# Designing a minibinder against a parvulin-like PPIase

Target, a parvulin-like PPIase: MADKIKASHILIATADGERSRSQLSAEDAEAKIKELKEELDNGADFGELAKANSDCPSGADGGDLGFFGPNDMVPSFGAAAFKLEKGEASDVVKTSFGFHLILRTG

Starting minibinder: ERVQNVPARIRRTKDGYWIRFRTRDGNLYMLAFRDGVLYPILSGRYELSERVRLTVRDKDGRRYRFIVYQEGDRIVLVRDDDQ

All structures and changes in binding described here are computed predictions, not measurements.

## The binder loop around positions 41 to 44

Problem: What does G44K do to the starting design?

Solution: It is predicted to bind better. The binder's Gly44 offers only a backbone hydrogen bond to target Asp72. Lysine keeps that bond, adds one to the backbone of target Asn71, and rests against Asn71 and Met73, so its reach probably explains the gain. This candidate becomes the working design.

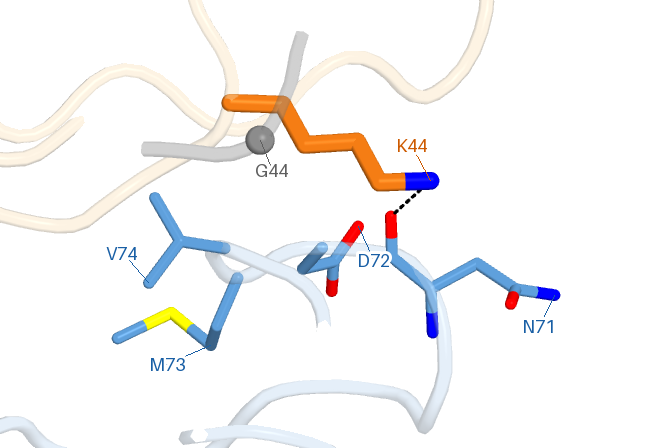
G44K beside target Asn71, Asp72, Met73 and Val74, with the old residue in gray, the new in orange and the target in blue. Here and below, any dashes link polar atoms that lie close in one sampled model; only those that persist from model to model count as bonds in the text.

Problem: How does I41F compare with the working design?

Solution: Predicted affinity is about the same. The binder's Ile41 touches target Pro57, whereas phenylalanine lies against Leu11, Cys56 and Phe97 instead. The ring suits these nonpolar neighbours, but the exchange brings no clear gain and is not kept.

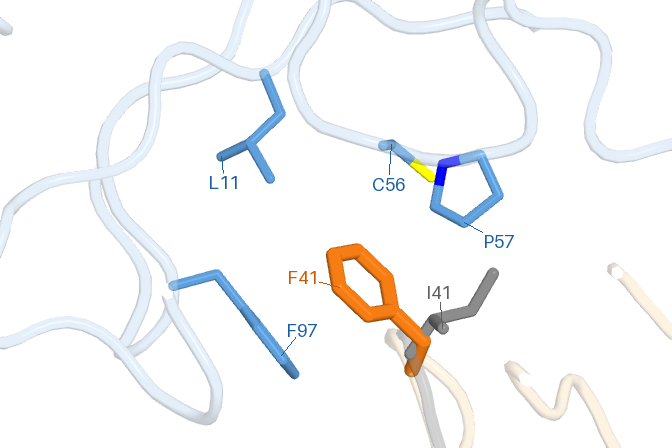
I41F with target Leu11, Cys56, Pro57 and Phe97.

## The binder's strands and adjoining loops

Problem: What follows from W18H/R20L/R34F/R45L?

Solution: The candidate ranks far lower, with no reliable placement on the target, and is dropped. In the working design, Trp18 covers target Pro57, Ser58 and Leu65, while Arg20 hydrogen-bonds to the target backbone at Leu65 and Phe67. Binder Arg34 and Arg45 sit near target arginines. Any relief of that repulsion may be outweighed by losing the large ring and the hydrogen bonds.

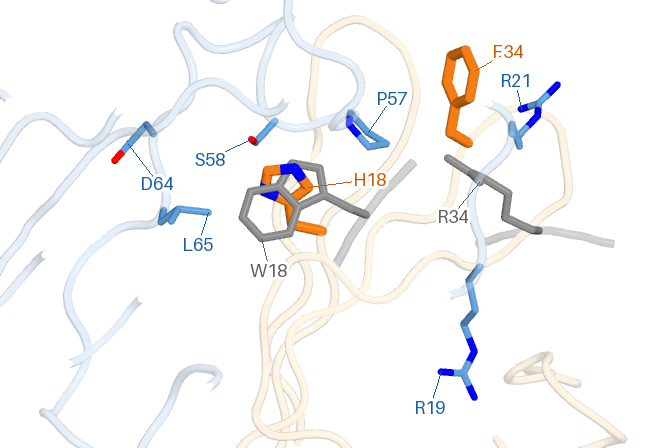
W18H and R34F near target Arg19, Arg21, Pro57, Ser58, Asp64 and Leu65.

Problem: How does M30I/P40E/K44L/Y46I fare?

Solution: It is expected to be a much weaker binder and is set aside, its bound position uncertain. Binder Pro40 and Tyr46 only graze the target, but Met30 nestles against target Leu65 and Met73, and leucine cannot replace Lys44's side-chain hydrogen bond. Changes at the latter two positions are plausible causes, though neither is isolated.

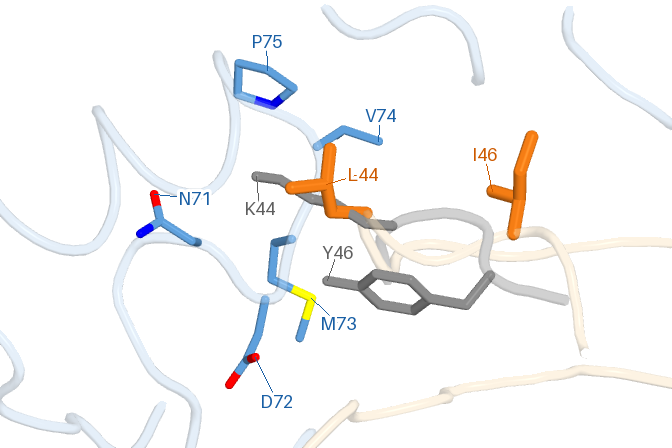
K44L and Y46I alongside the target stretch from Asn71 to Pro75.

Problem: What is the effect of T23D?

Solution: It is predicted to bind worse, so threonine stays. Neither side chain makes lasting contact with the target. Elsewhere, binder Asp15 loses a salt bridge to target Arg21, and binder Leu42 leaves target Leu65. Any effect seems indirect, and the contacts do not reveal how it arises.

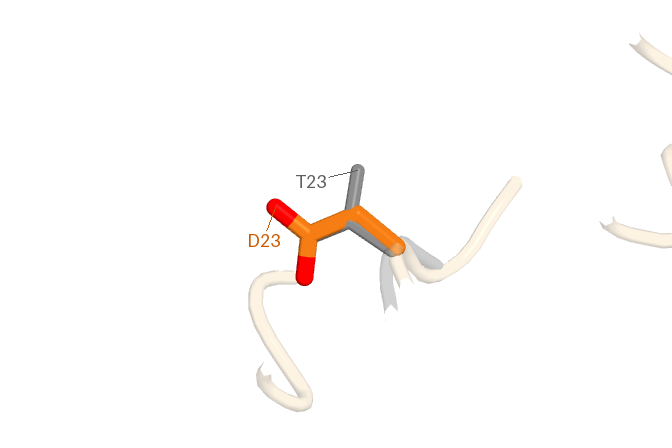
T23D, with no target residue near enough to show.

Problem: What happens with R11V?

Solution: Predicted affinity is higher. The binder's Arg11 forms a salt bridge with target Asp61, while valine simply packs against that residue. Binder Thr13 also gains contact with target Ala60, although binder Trp18 loses target Leu65. A compact side chain may let this edge settle closer, and exposed salt bridges often contribute little. Val11 joins the working design.

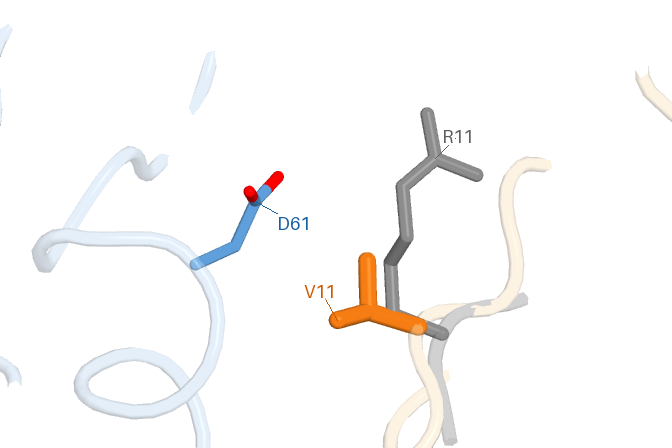
R11V next to target Asp61.

Problem: Where does V11A/R20E/I41A/R45W rank?

Solution: It ranks far lower and yields no trustworthy complex, so it is discarded. The alanines shorten binder side chains that touch target Asp61 and Pro57. Glutamate cannot donate Arg20's hydrogen bonds to the target backbone, and tryptophan adds bulk near target Arg19. Several of these changes could contribute.

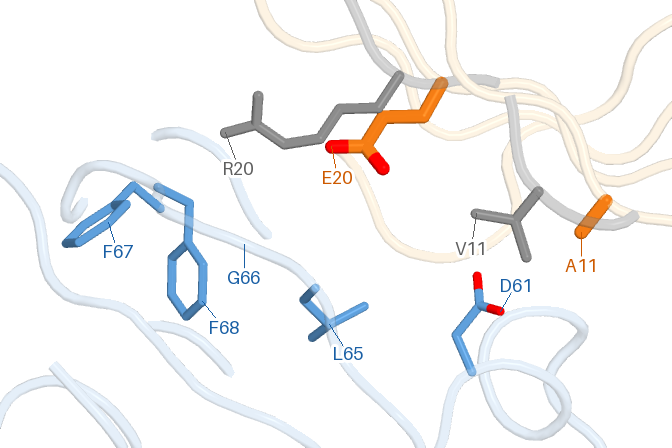
R20E and V11A with target Asp61, Leu65, Gly66, Phe67 and Phe68.

Problem: What does R24L/R45K/V56A/V78E do?

Solution: Predicted binding is essentially unchanged, and the working design stands. Binder positions 24, 56 and 78 have no stable target contacts before or after. Lys45 avoids Arg45's close approach to the like-charged target Arg19, and binder Arg9 now touches target Asp64, without a net benefit.

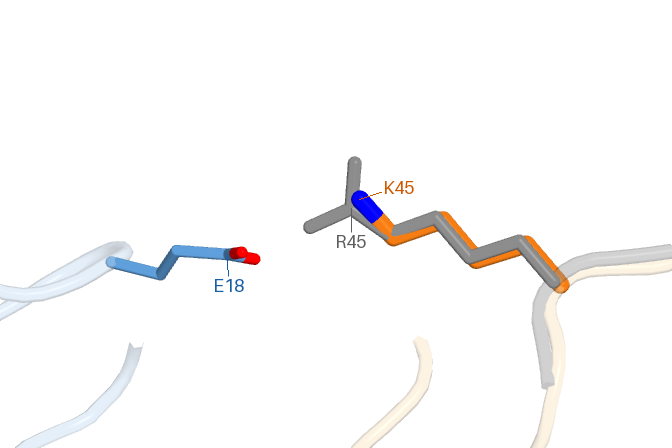
R45K near target Glu18.

## The target surface around Pro57, Leu65 and Phe97

Problem: How does I41F/R57V/Y69R/I75Y compare?

Solution: It is expected to be a stronger binder, and all four substitutions enter the working design. This time binder Phe41 keeps target Pro57 while reaching Leu11, Cys56 and Phe97. The other substituted positions stay off the interface. Binder Val11, Arg20 and Leu28 gain packing on target Ala60, Leu65 and Phe68 respectively, though some polar contacts disappear. Fuller nonpolar contact may explain the result, but I41F alone was neutral earlier, so the credit belongs to the set.

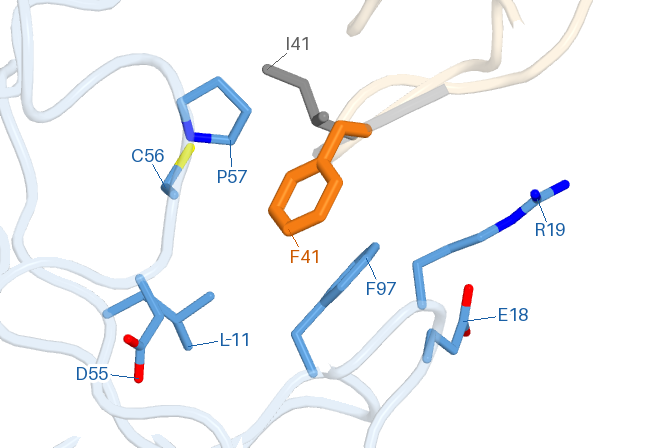
I41F among target Leu11, Glu18, Arg19, Asp55, Cys56, Pro57 and Phe97.

Problem: What comes of V11K/R22M/A32L/K44R?

Solution: The combination is expected to hurt and is not adopted. Binder Lys11 forms a salt bridge with target Asp61 but gives up Ala60. Binder Met22 forfeits Arg22's salt bridge to target Asp72, and binder Leu32, like alanine, only brushes target Pro57. Binder Arg44 preserves lysine's hydrogen bonds and adds packing, making the losses at 11 and 22 likelier causes.

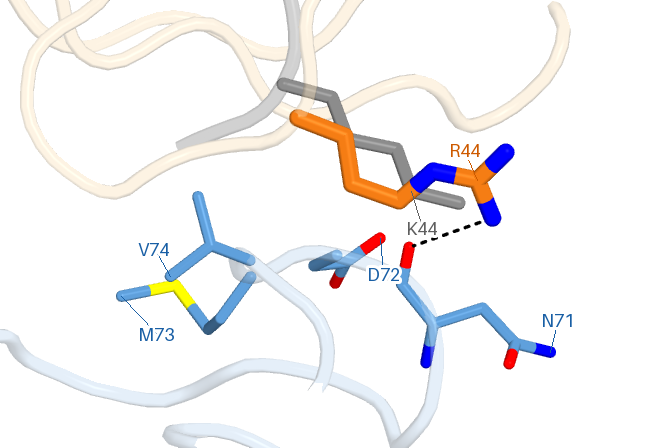
K44R beside target Asn71, Asp72, Met73 and Val74.

Problem: What is the result of V11R/R20P/M30I/F41I?

Solution: Predicted affinity is far lower, no dependable binding position emerges, and the candidate is dropped. Binder positions 11 and 41 revert to their starting residues, and branched isoleucine replaces the flexible Met30. Proline removes binder Arg20's bonds to target Asp64 and Leu65 and may also distort the strand, though its share of the loss is unknown.

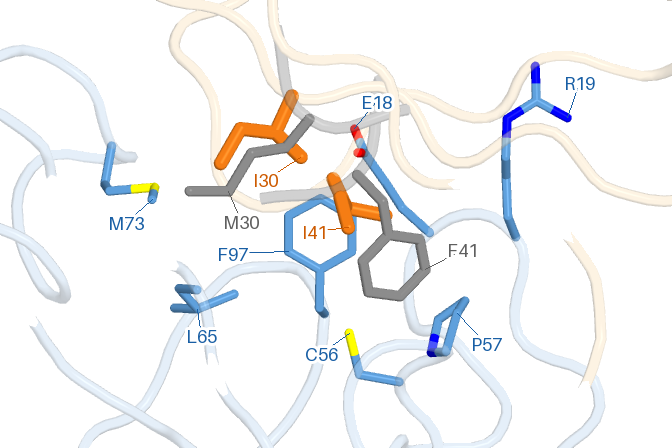
F41I and M30I with target Glu18, Arg19, Cys56, Pro57, Leu65, Met73 and Phe97.

Problem: How does P40Q fare?

Solution: It ranks about level, so proline is retained. Neither residue holds a contact with the target. Binder Lys44 gains packing on target Asp72 while binder Leu28 loses target Phe68, shifts that appear to matter little overall.

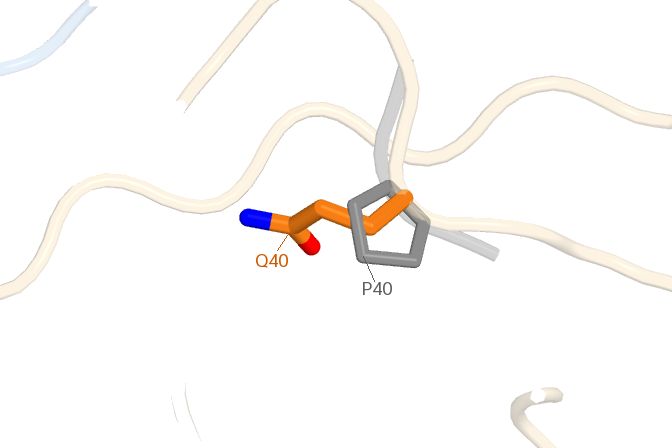
P40Q, with no target residue within drawing range.

Problem: What does T13V do?

Solution: It is predicted to bind worse and is not kept. The binder's Thr13 touches target Pro57 and Ala60. Valine retains only Pro57, and binder Val11 loses Ala60 too. Since threonine and valine are similar in size, the hydroxyl may help position this loop, although no hydrogen bond from it to the target is seen.

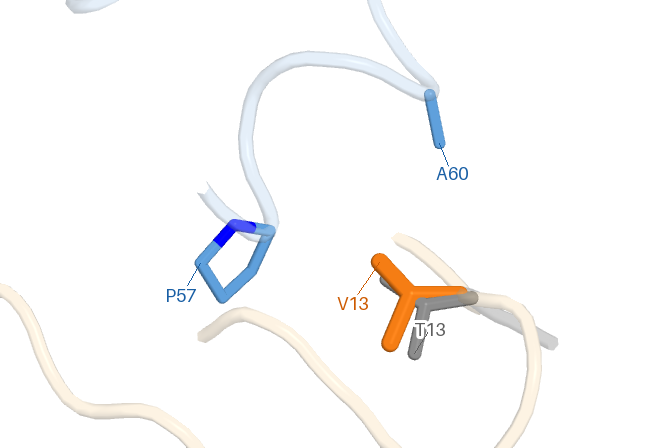
T13V beside target Pro57 and Ala60.

Problem: How does R22S/L28I/F41L/L42M compare?

Solution: It is expected to be a far weaker binder, leaving the working design as it is. On the binder, Ser22 loses the salt bridge to target Asp72, and Leu41 no longer reaches target Leu11 or Cys56. Binder Met42 gains target His100 but loses Leu65 and Phe97, while binder Ile28 keeps leucine's partners. Poorer filling of the hydrophobic surface and the lost charge pair probably outweigh new contacts elsewhere.

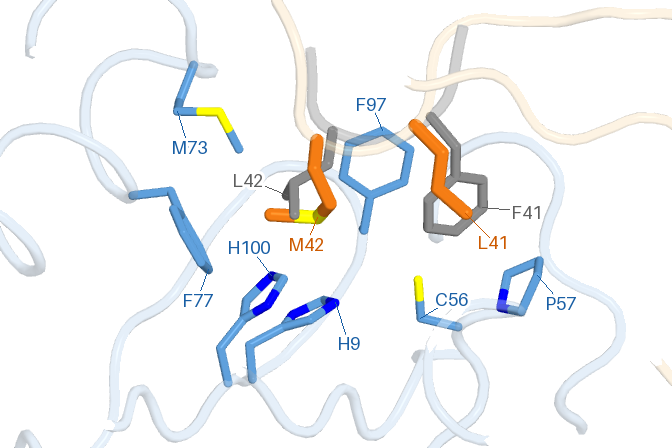
L42M and F41L with target His9, Cys56, Pro57, Met73, Phe77, Phe97 and His100.

## The target loop bearing Arg19 and Arg21

Problem: What is the effect of E1R/T23D/Y39D/V56A?

Solution: The candidate ranks higher and becomes the working design. Binder Asp39 keeps tyrosine's packing against target Arg19 and adds a salt bridge. The other positions make no persistent target contact, and T23D alone was predicted to hurt earlier. The new charge pair is the most plausible explanation, but Y39D is not tested alone.

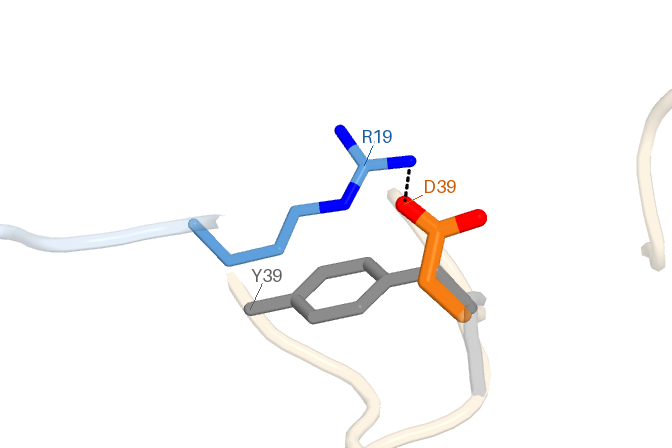
Y39D facing target Arg19.

Problem: What happens with R20L/R34E/D39S/F41A?

Solution: It is predicted to bind far worse, with no credible docked arrangement, and is dropped. The binder gives up Arg20's polar bonds, Asp39's charge and Phe41's ring together. Glutamate at binder position 34 might suit target Arg21, but it also replaces an arginine that hydrogen-bonds to the backbone of target Arg19. The individual effects cannot be separated.

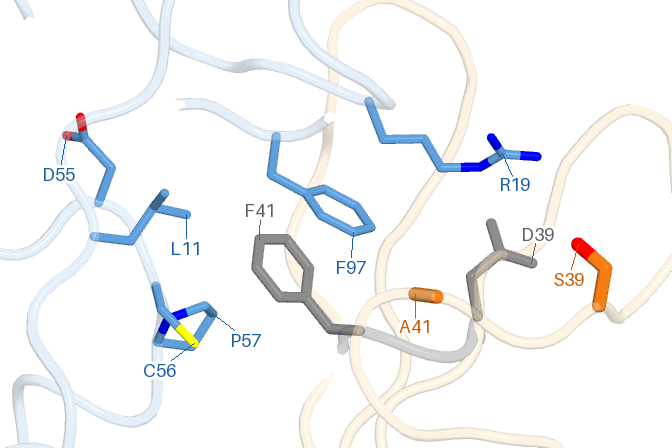
F41A and D39S near target Leu11, Arg19, Asp55, Cys56, Pro57 and Phe97.

## The whole interface

The best design carries E1R/R11V/T23D/Y39D/I41F/G44K/V56A/R57V/Y69R/I75Y. It is predicted to bind far better than the starting design, and its interface is modelled with confidence.

Final sequence: RRVQNVPARIVRTKDGYWIRFRDRDGNLYMLAFRDGVLDPFLSKRYELSERVRLTAVDKDGRRYRFIVRQEGDRYVLVRDDDQ

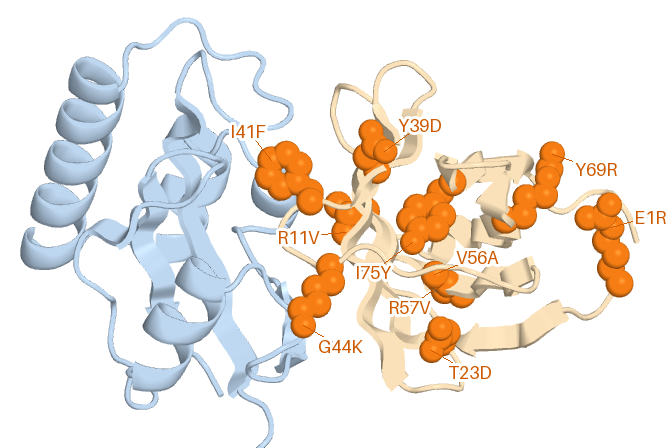
The final complex, with the target in pale blue, the binder in pale orange and side chains that differ from the start as orange spheres.

The predictions favor a hydrophobic centre. Binder Phe41 covers target Leu11, Cys56, Pro57 and Phe97, while binder Leu42 meets target His9, Leu65, Met73, Phe77 and Phe97 and pairs backbones with Val74. The binder's Trp18, Leu28 and Met30 extend this packing.

Around that centre, the clearest preferences come from single substitutions at binder positions: lysine over glycine at 44, reaching target Asn71; valine over arginine at 11, beside target Asp61; and threonine over valine at 13, against target Pro57 and Ala60. Combined substitutions suggest keeping binder Arg20 for target Asp64 and Leu65, binder Arg22 for target Asp72, and an acidic residue at 39 for target Arg19.

The predictions argue against shrinking the central side chains while removing the surrounding polar bonds. Every candidate that replaces binder Arg20 ranks far lower, though always with other substitutions present. They also give no reason to prize a salt bridge for its own sake: against target Asp61, compact packing is predicted to serve better.